# Side-chain substitutions in a minibinder against a Vibrio type IV pilin

The target is a type IV pilin from Vibrio, or possibly one domain of it: MRLLSGFSSKEWLLTAVVLGGLTAYAVYHSKQRTSDARTAAIQVIFADMQYHVSILNQNAKAFKQEHGADQCVLTAAGYQEFYNGYPETQSECGEQISFFDNLTITDEMKQTDLVFIENNQYSMVGYGNDESPEALMAGKCYAYYRMDGKGADGHSFKVDTSRC

The starting design is a 78-residue minibinder: MSEEERKRLKEEAESLVNELVEELVRQNPEFKFAFNLWKKIALHRLKAAYEGGASPEFFKEVISYLKGLLEIAKKAAQ

Structure prediction before any mutation:
Amino acid sequence: MRLLSGFSSKEWLLTAVVLGGLTAYAVYHSKQRTSDARTAAIQVIFADMQYHVSILNQNAKAFKQEHGADQCVLTAAGYQEFYNGYPETQSECGEQISFFDNLTITDEMKQTDLVFIENNQYSMVGYGNDESPEALMAGKCYAYYRMDGKGADGHSFKVDTSRC
Amino acid sequence: MSEEERKRLKEEAESLVNELVEELVRQNPEFKFAFNLWKKIALHRLKAAYEGGASPEFFKEVISYLKGLLEIAKKAAQ
Repeated sequence: MRLLSGFSSKEWLLTAVVLGGLTAYAVYHSKQRTSDARTAAIQVIFADMQYHVSILNQNAKAFKQEHGADQCVLTAAGYQEFYNGYPETQSECGEQISFFDNLTITDEMKQTDLVFIENNQYSMVGYGNDESPEALMAGKCYAYYRMDGKGADGHSFKVDTSRC
Repeated sequence: MSEEERKRLKEEAESLVNELVEELVRQNPEFKFAFNLWKKIALHRLKAAYEGGASPEFFKEVISYLKGLLEIAKKAAQ
């Protein structure tokens, strides 16, 4: 098959357009509420995180590195460390690159109101005052990619915009 | 369909993304950050689709959808 070229791109683009449409509808309906703007930003960031983890997993498969720990996989941001075909939150593959460096919107995400936390377990971003994962999650306006390193999967996503 | 047609349709889709975001930001200035993020993602993925060989029909579907959203956004401003 023209693997993922036409079919994946169409599904991905339709997903992005649907998210944009839902964001536009929510904004129109709720334009007097500042919390809805933060919700929209976090949801867009979360969608980009999920997309890029999928692309990074496909890259690992292309280099036959979708199994095992501490695999160095070439990405657009440089060599990055992978666990079972998924990116780790921090890399030991020579260059210091952030999980966030792989996002389409990495430069545009820089905003003084956003808190970024990255360590060997989390790559997370949200609105809050504290730089601890527990405090940011308690604020319920965040998105994260977690690399657990335990169990068969070893990673997870979460988003919570209920108190943006 | 010619390569020139694919390129024209891609550029039309990109123009519509920009126009839609301009209109939505104009109506909702507090959402400027979120809409500019969406714009960057949409433009990047249109480029990726074009370079990946996406058909003219793909771009026509995107154009149709964006035109619909733009009509909705403009009507909401009236």

The site combines a hydrophobic stretch near the pilin's N-terminus, a helical surface running from D36 to Y51, and a patch that includes T104, I105, E108 and L114. The starting binder engages it mainly through its second helix and the preceding loop, and binder K40 and R45 form salt bridges with target E108 and D48, respectively. All structures and binding effects here are model predictions, and experiments might show otherwise.

Each mutant is made from, and compared with, the best design so far. Substitutions always refer to the binder.

(1) E30N is predicted to stabilize the complex and becomes the best design so far. The loop glutamate only grazes target K31 and A37, whereas asparagine rests against target Q32 and hydrogen-bonds to its backbone. A short, neutral amide can donate a hydrogen bond that a carboxylate cannot, which may help anchor the loop.

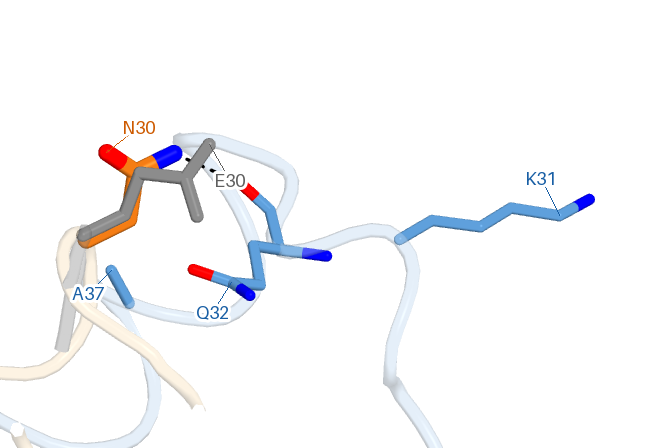
E30N beside target K31, Q32 and A37, with the old side chain gray, the new one orange and target residues blue, as in all the close-ups. Throughout, dashed lines are the polar contacts of just the one model drawn; the text goes by what most predictions agree on, which may be fewer bonds.

(2) F35L ranks better and is kept. In helix 2, phenylalanine lies against target L22 and A26, while leucine only brushes L22. Binder N28 gains contact with target A26, so the smaller side chain may let the loop settle, although the reduced packing at position 35 does not itself explain the gain.

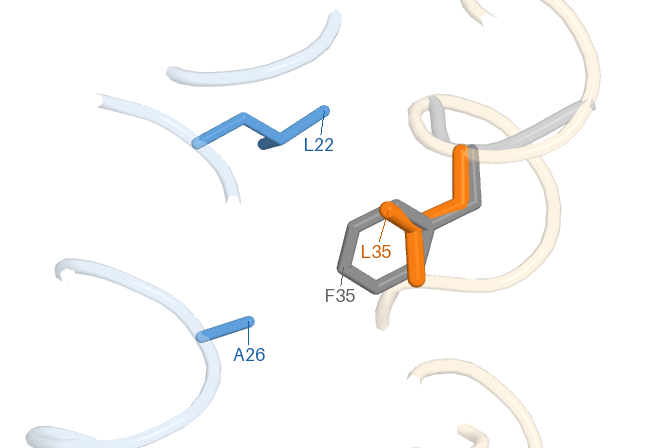
F35L with target L22 and A26.

(3) L20M/F33L/L66V is expected to be a weaker binder and is discarded. Binder F33 spans target A41, T112 and L114, but leucine reaches only A41. Binder M20 adds contact with target T23, and position 66 stays marginal. Losing the ring's reach is a plausible cause, though the three substitutions are not separated.

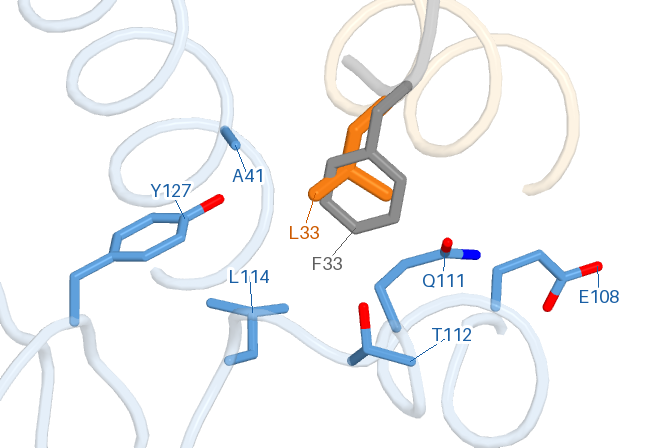
F33L amid target A41, E108, Q111, T112, L114 and Y127.

(4) L24G/N30Q/F33W ranks far worse and is dropped. The binder shifts on the target. Glycine in helix 1 trades packing on target T23 for a backbone hydrogen bond to target Y28, the longer glutamine loses the bond to target Q32, and tryptophan meets target E108 instead of L114. Any of these changes could contribute, as could glycine's tendency to loosen a helix.

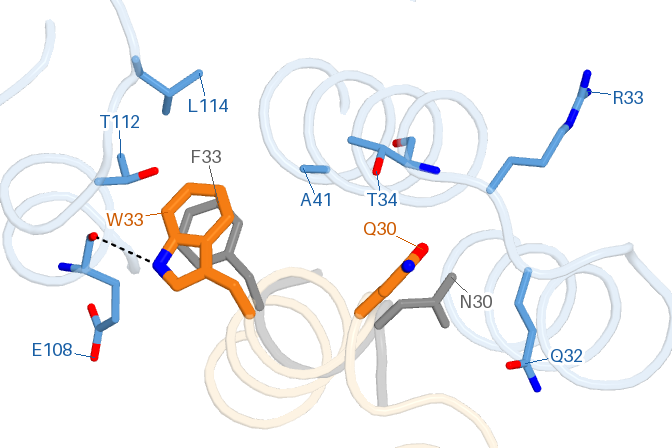
F33W and N30Q with target Q32, R33, T34, A41, E108, T112 and L114.

(5) F31V/L37Y/K40E is predicted to destabilize the complex severely and is rejected. The model can no longer place the binder reliably. Previously, binder F31 lay on target Y25, D36, A37 and A40, and binder L37 on target I45, I105 and E108. The mutant alters both hydrophobic contacts and replaces the salt-bridge partner of target E108 with a like charge, so the blame cannot be assigned.

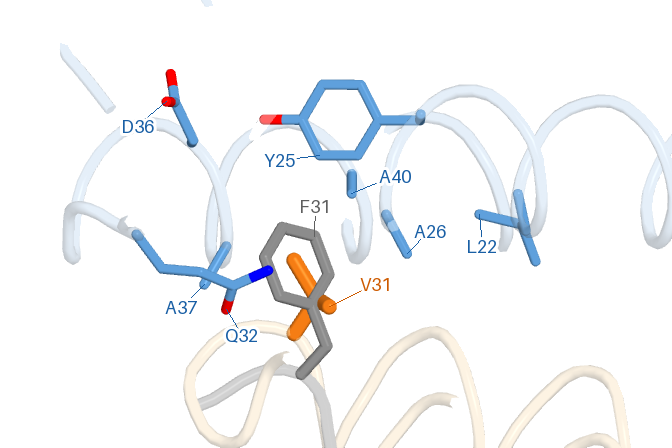
F31V near target L22, Y25, A26, Q32, D36, A37 and A40.

(6) Q27N/I72L is predicted to boost binding, and both substitutions are carried forward. Position 27, in helix 1, exchanges a glancing contact with target V27 for one with Q32, while L72 in helix 3 just reaches target V27 and Y28. Some contacts elsewhere disappear, leaving no clear structural explanation.

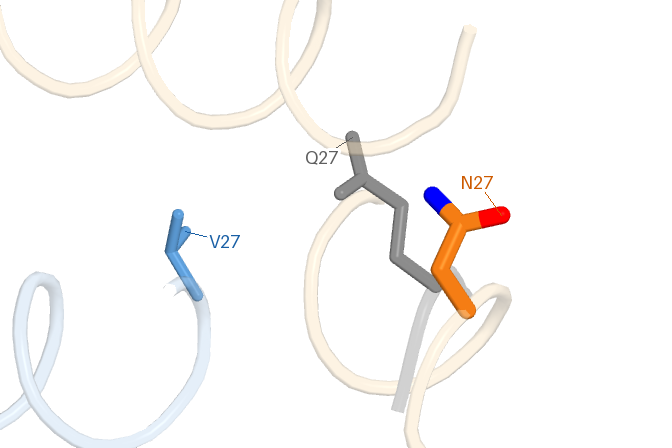
Q27N next to target V27.

(7) N30D/W38D/H44S is expected to be a much weaker binder and is set aside. Aspartate at position 30 loses the hydrogen bonds to target Q32, and serine at 44 scarcely reaches target T104, on which histidine rested. Binder W38, which lay against target L19, gives way to a charge among target L19, L22 and V44. Burying a carboxylate there is probably costly, but its effect is not isolated.

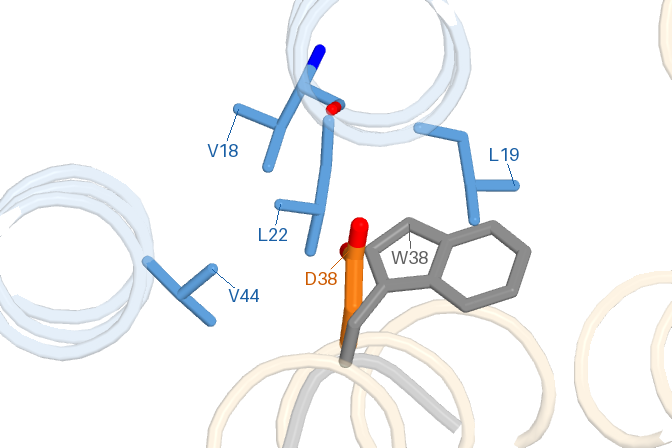
W38D among target V18, L19, L22 and V44.

(8) N28Y/W38I/R45V ranks about the same and is not adopted. Tyrosine exchanges a hydrogen bond to target Q32 for packing on A26 and V27. Isoleucine fits among target V18, L19, L22 and V44, and valine gives up the salt bridge to target D48 while meeting F7 and W12. New hydrophobic contacts may offset the lost polar ones.

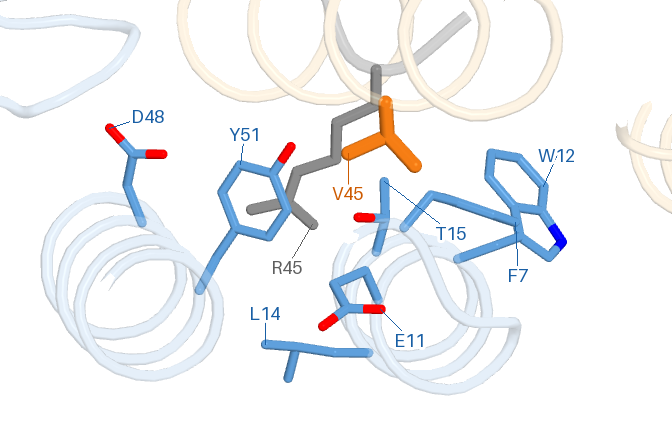
R45V with target F7, E11, W12, L14, T15, D48 and Y51.

(9) A54M leaves predicted binding essentially unchanged and is not retained. This loop alanine has no persistent contact, and methionine merely skims target F7, apparently too peripheral a contact to matter.

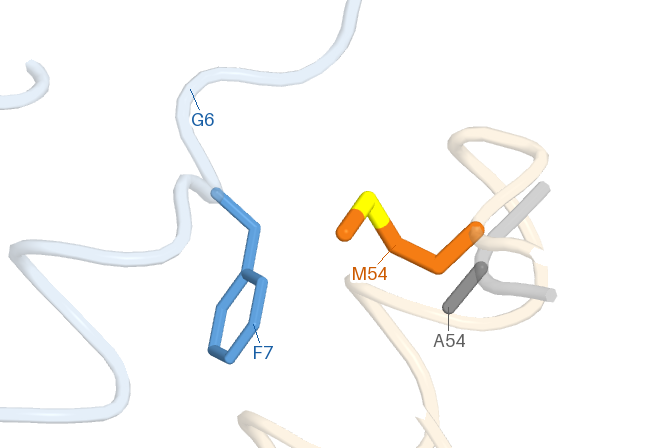
A54M near target G6 and F7.

(10) F31R is predicted to diminish binding sharply, with no dependable placement of the binder, and is discarded. The phenylalanine ring sits against target Y25, S30, D36, A37 and A40. Target alanines offer a shallow nonpolar surface that probably suits a flat ring better than a flexible, charged chain, even with acidic D36 nearby.

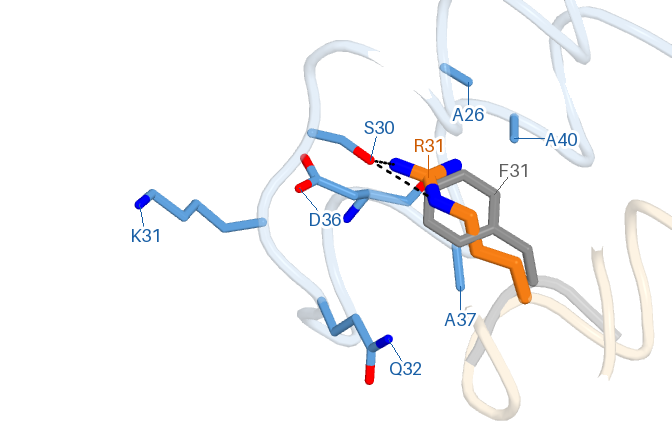
F31R with target A26, S30, K31, Q32, D36, A37 and A40.

(11) F31L ranks far worse and is rejected. Leucine stays near target D36, A37 and A40, but touches them only lightly and loses target Y25 and S30. Hydrophobicity alone therefore seems insufficient, and the ring's size and shape appear to matter.

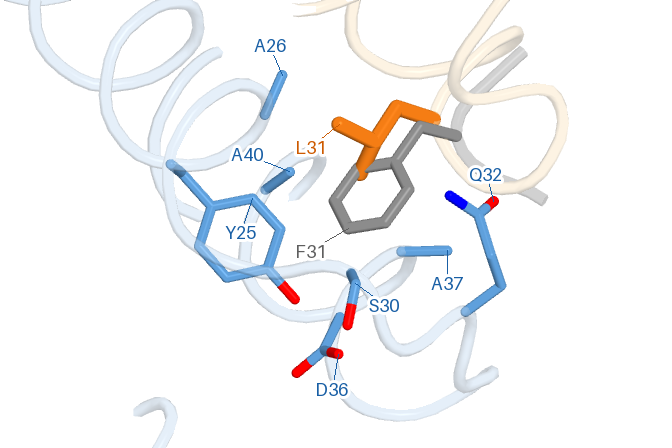
F31L beside target Y25, A26, S30, Q32, D36, A37 and A40.

(12) F31K/I41V is expected to be a far weaker binder and is dropped. No reliable complex emerges. Lysine removes the same ring, and valine shortens a helix 2 side chain that lay against target D48, T104 and I105. Given the single substitutions at position 31, lysine could account for the loss, so the effect of I41V remains unknown.

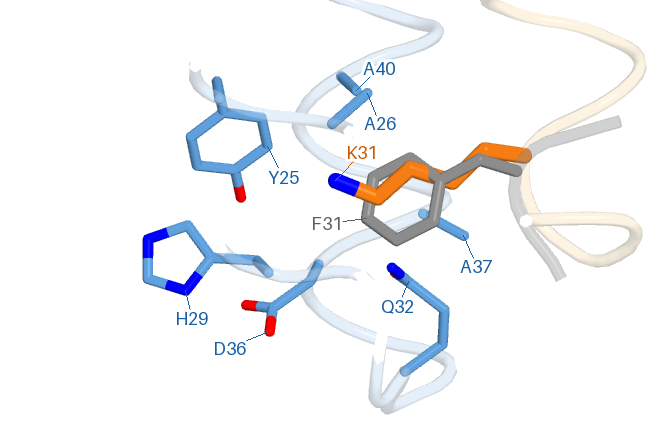
F31K with target Y25, A26, H29, Q32, D36, A37 and A40.

(13) L35R is predicted to destabilize the complex greatly and is not kept. The binder's position becomes uncertain, although the leucine has no persistent target contact to lose. Since phenylalanine here met target L22 and A26, arginine may bring a bulky charge up against that nonpolar stretch, or it may disturb the binder itself.

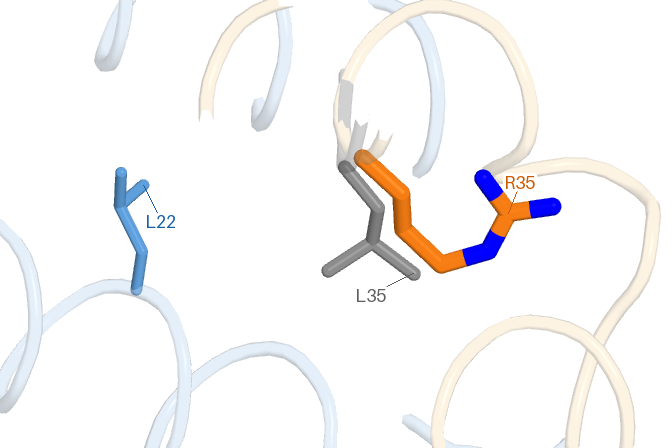
L35R near target L22.

(14) V25I/L46I/F58V ranks better and becomes the best design so far. The binder shifts, with I46 in helix 2 newly meeting target L13, and position 58 in helix 3 moving from target W12 to K10. Binder I25 stays off the interface, while binder L24 gains target A24 and binder N28 and F31 gain target V27. The benefit may come from this reseating along the pilin's N-terminal helix, and no single substitution can be credited.

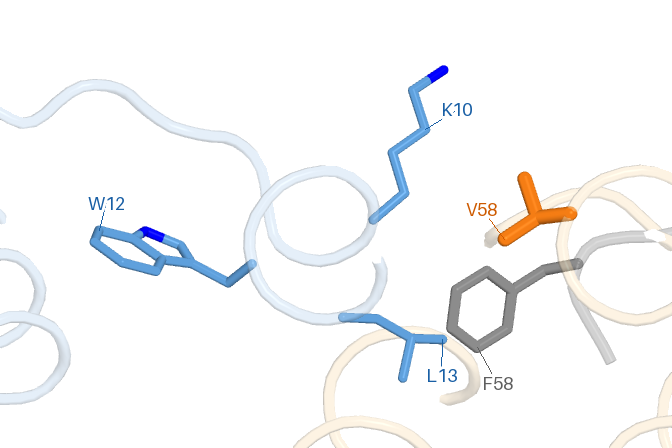
F58V with target K10, W12 and L13.

(15) H44L is predicted to diminish binding and is discarded. Histidine contacts both target Y51 and T104, whereas leucine keeps only T104, and binder W38 and I41 lose target V44. A flat, polar ring may bridge these hydroxyl-bearing residues better than an aliphatic group does.

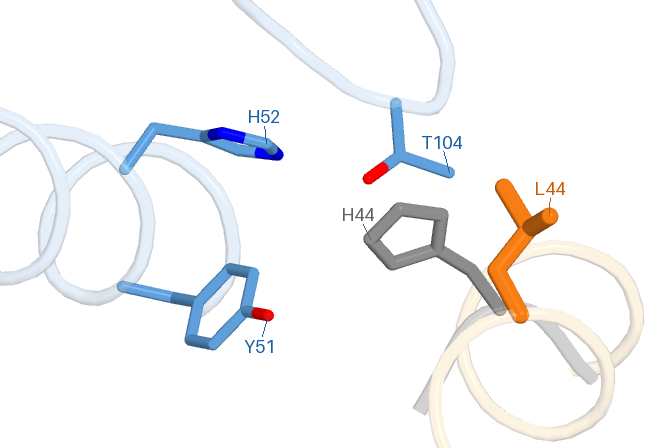
H44L with target Y51, H52 and T104.

(16) F31Q ranks far worse and is rejected. In the shifted complex the ring covers target V27, S30, D36, A37 and A40, and with glutamine the model finds no trustworthy arrangement. A neutral polar chain thus appears no more able to replace it than a charged one.

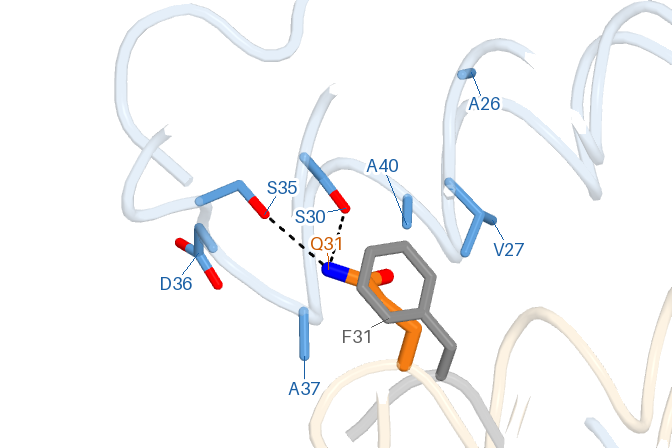
F31Q amid target A26, V27, S30, S35, D36, A37 and A40.

(17) F31Q/F33L/A49L is expected to be a much weaker binder and is set aside. Docking is again uncertain. The mutant removes two aromatic rings and enlarges binder A49, which sits against target S9 and L13. F31Q alone is enough for a loss of this size, so little can be inferred about the other two substitutions.

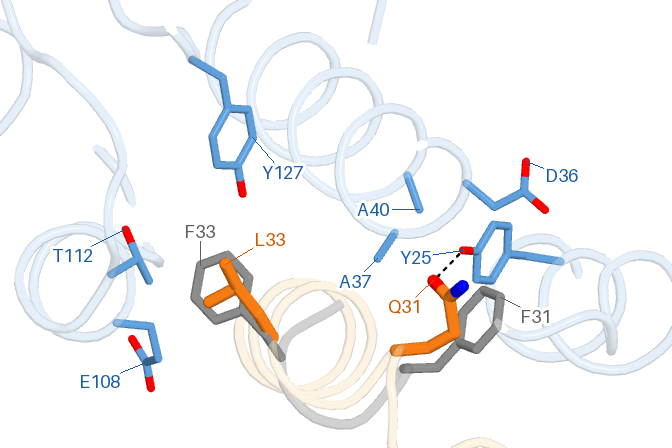
F31Q and F33L with target Y25, D36, A37, A40, E108, T112 and Y127.

The best design overall is mutant 14, which carries V25I/Q27N/E30N/F35L/L46I/F58V/I72L. It ranks far better than the starting design, and its interface is predicted with confidence.

Its sequence is: MSEEERKRLKEEAESLVNELVEELIRNNPNFKFALNLWKKIALHRIKAAYEGGASPEVFKEVISYLKGLLELAKKAAQ

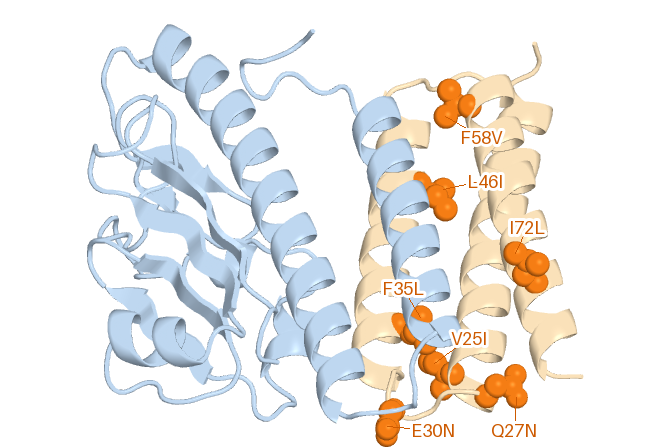
The whole final complex, with the target pale blue, the binder pale orange and side chains that differ from the start shown as orange spheres.

Against this pilin, the predictions most clearly favor phenylalanine at binder position 31, lying over target D36, A37 and A40. Around it they favor asparagine at 30 to bond with the backbone of target Q32, leucine at 35 facing the hydrophobic helix, and histidine at 44 between target Y51 and T104.

Other preferences are less certain because they were tested only in combination. These include phenylalanine at 33 reaching target T112 and L114, nonpolar side chains at 37, 38 and 41, and lysine at 40 opposite target E108. In the final model, binder R45 hydrogen-bonds to target T15 and the backbone of W12 and A47, though it may be replaceable, and binder I46, A49 and helix 3 extend the packing along the pilin's N-terminal helix.

The predictions argue against aliphatic, polar or charged replacements for binder F31, against arginine at 35 and leucine at 44, and, more tentatively, against acidic residues at 38 or 40.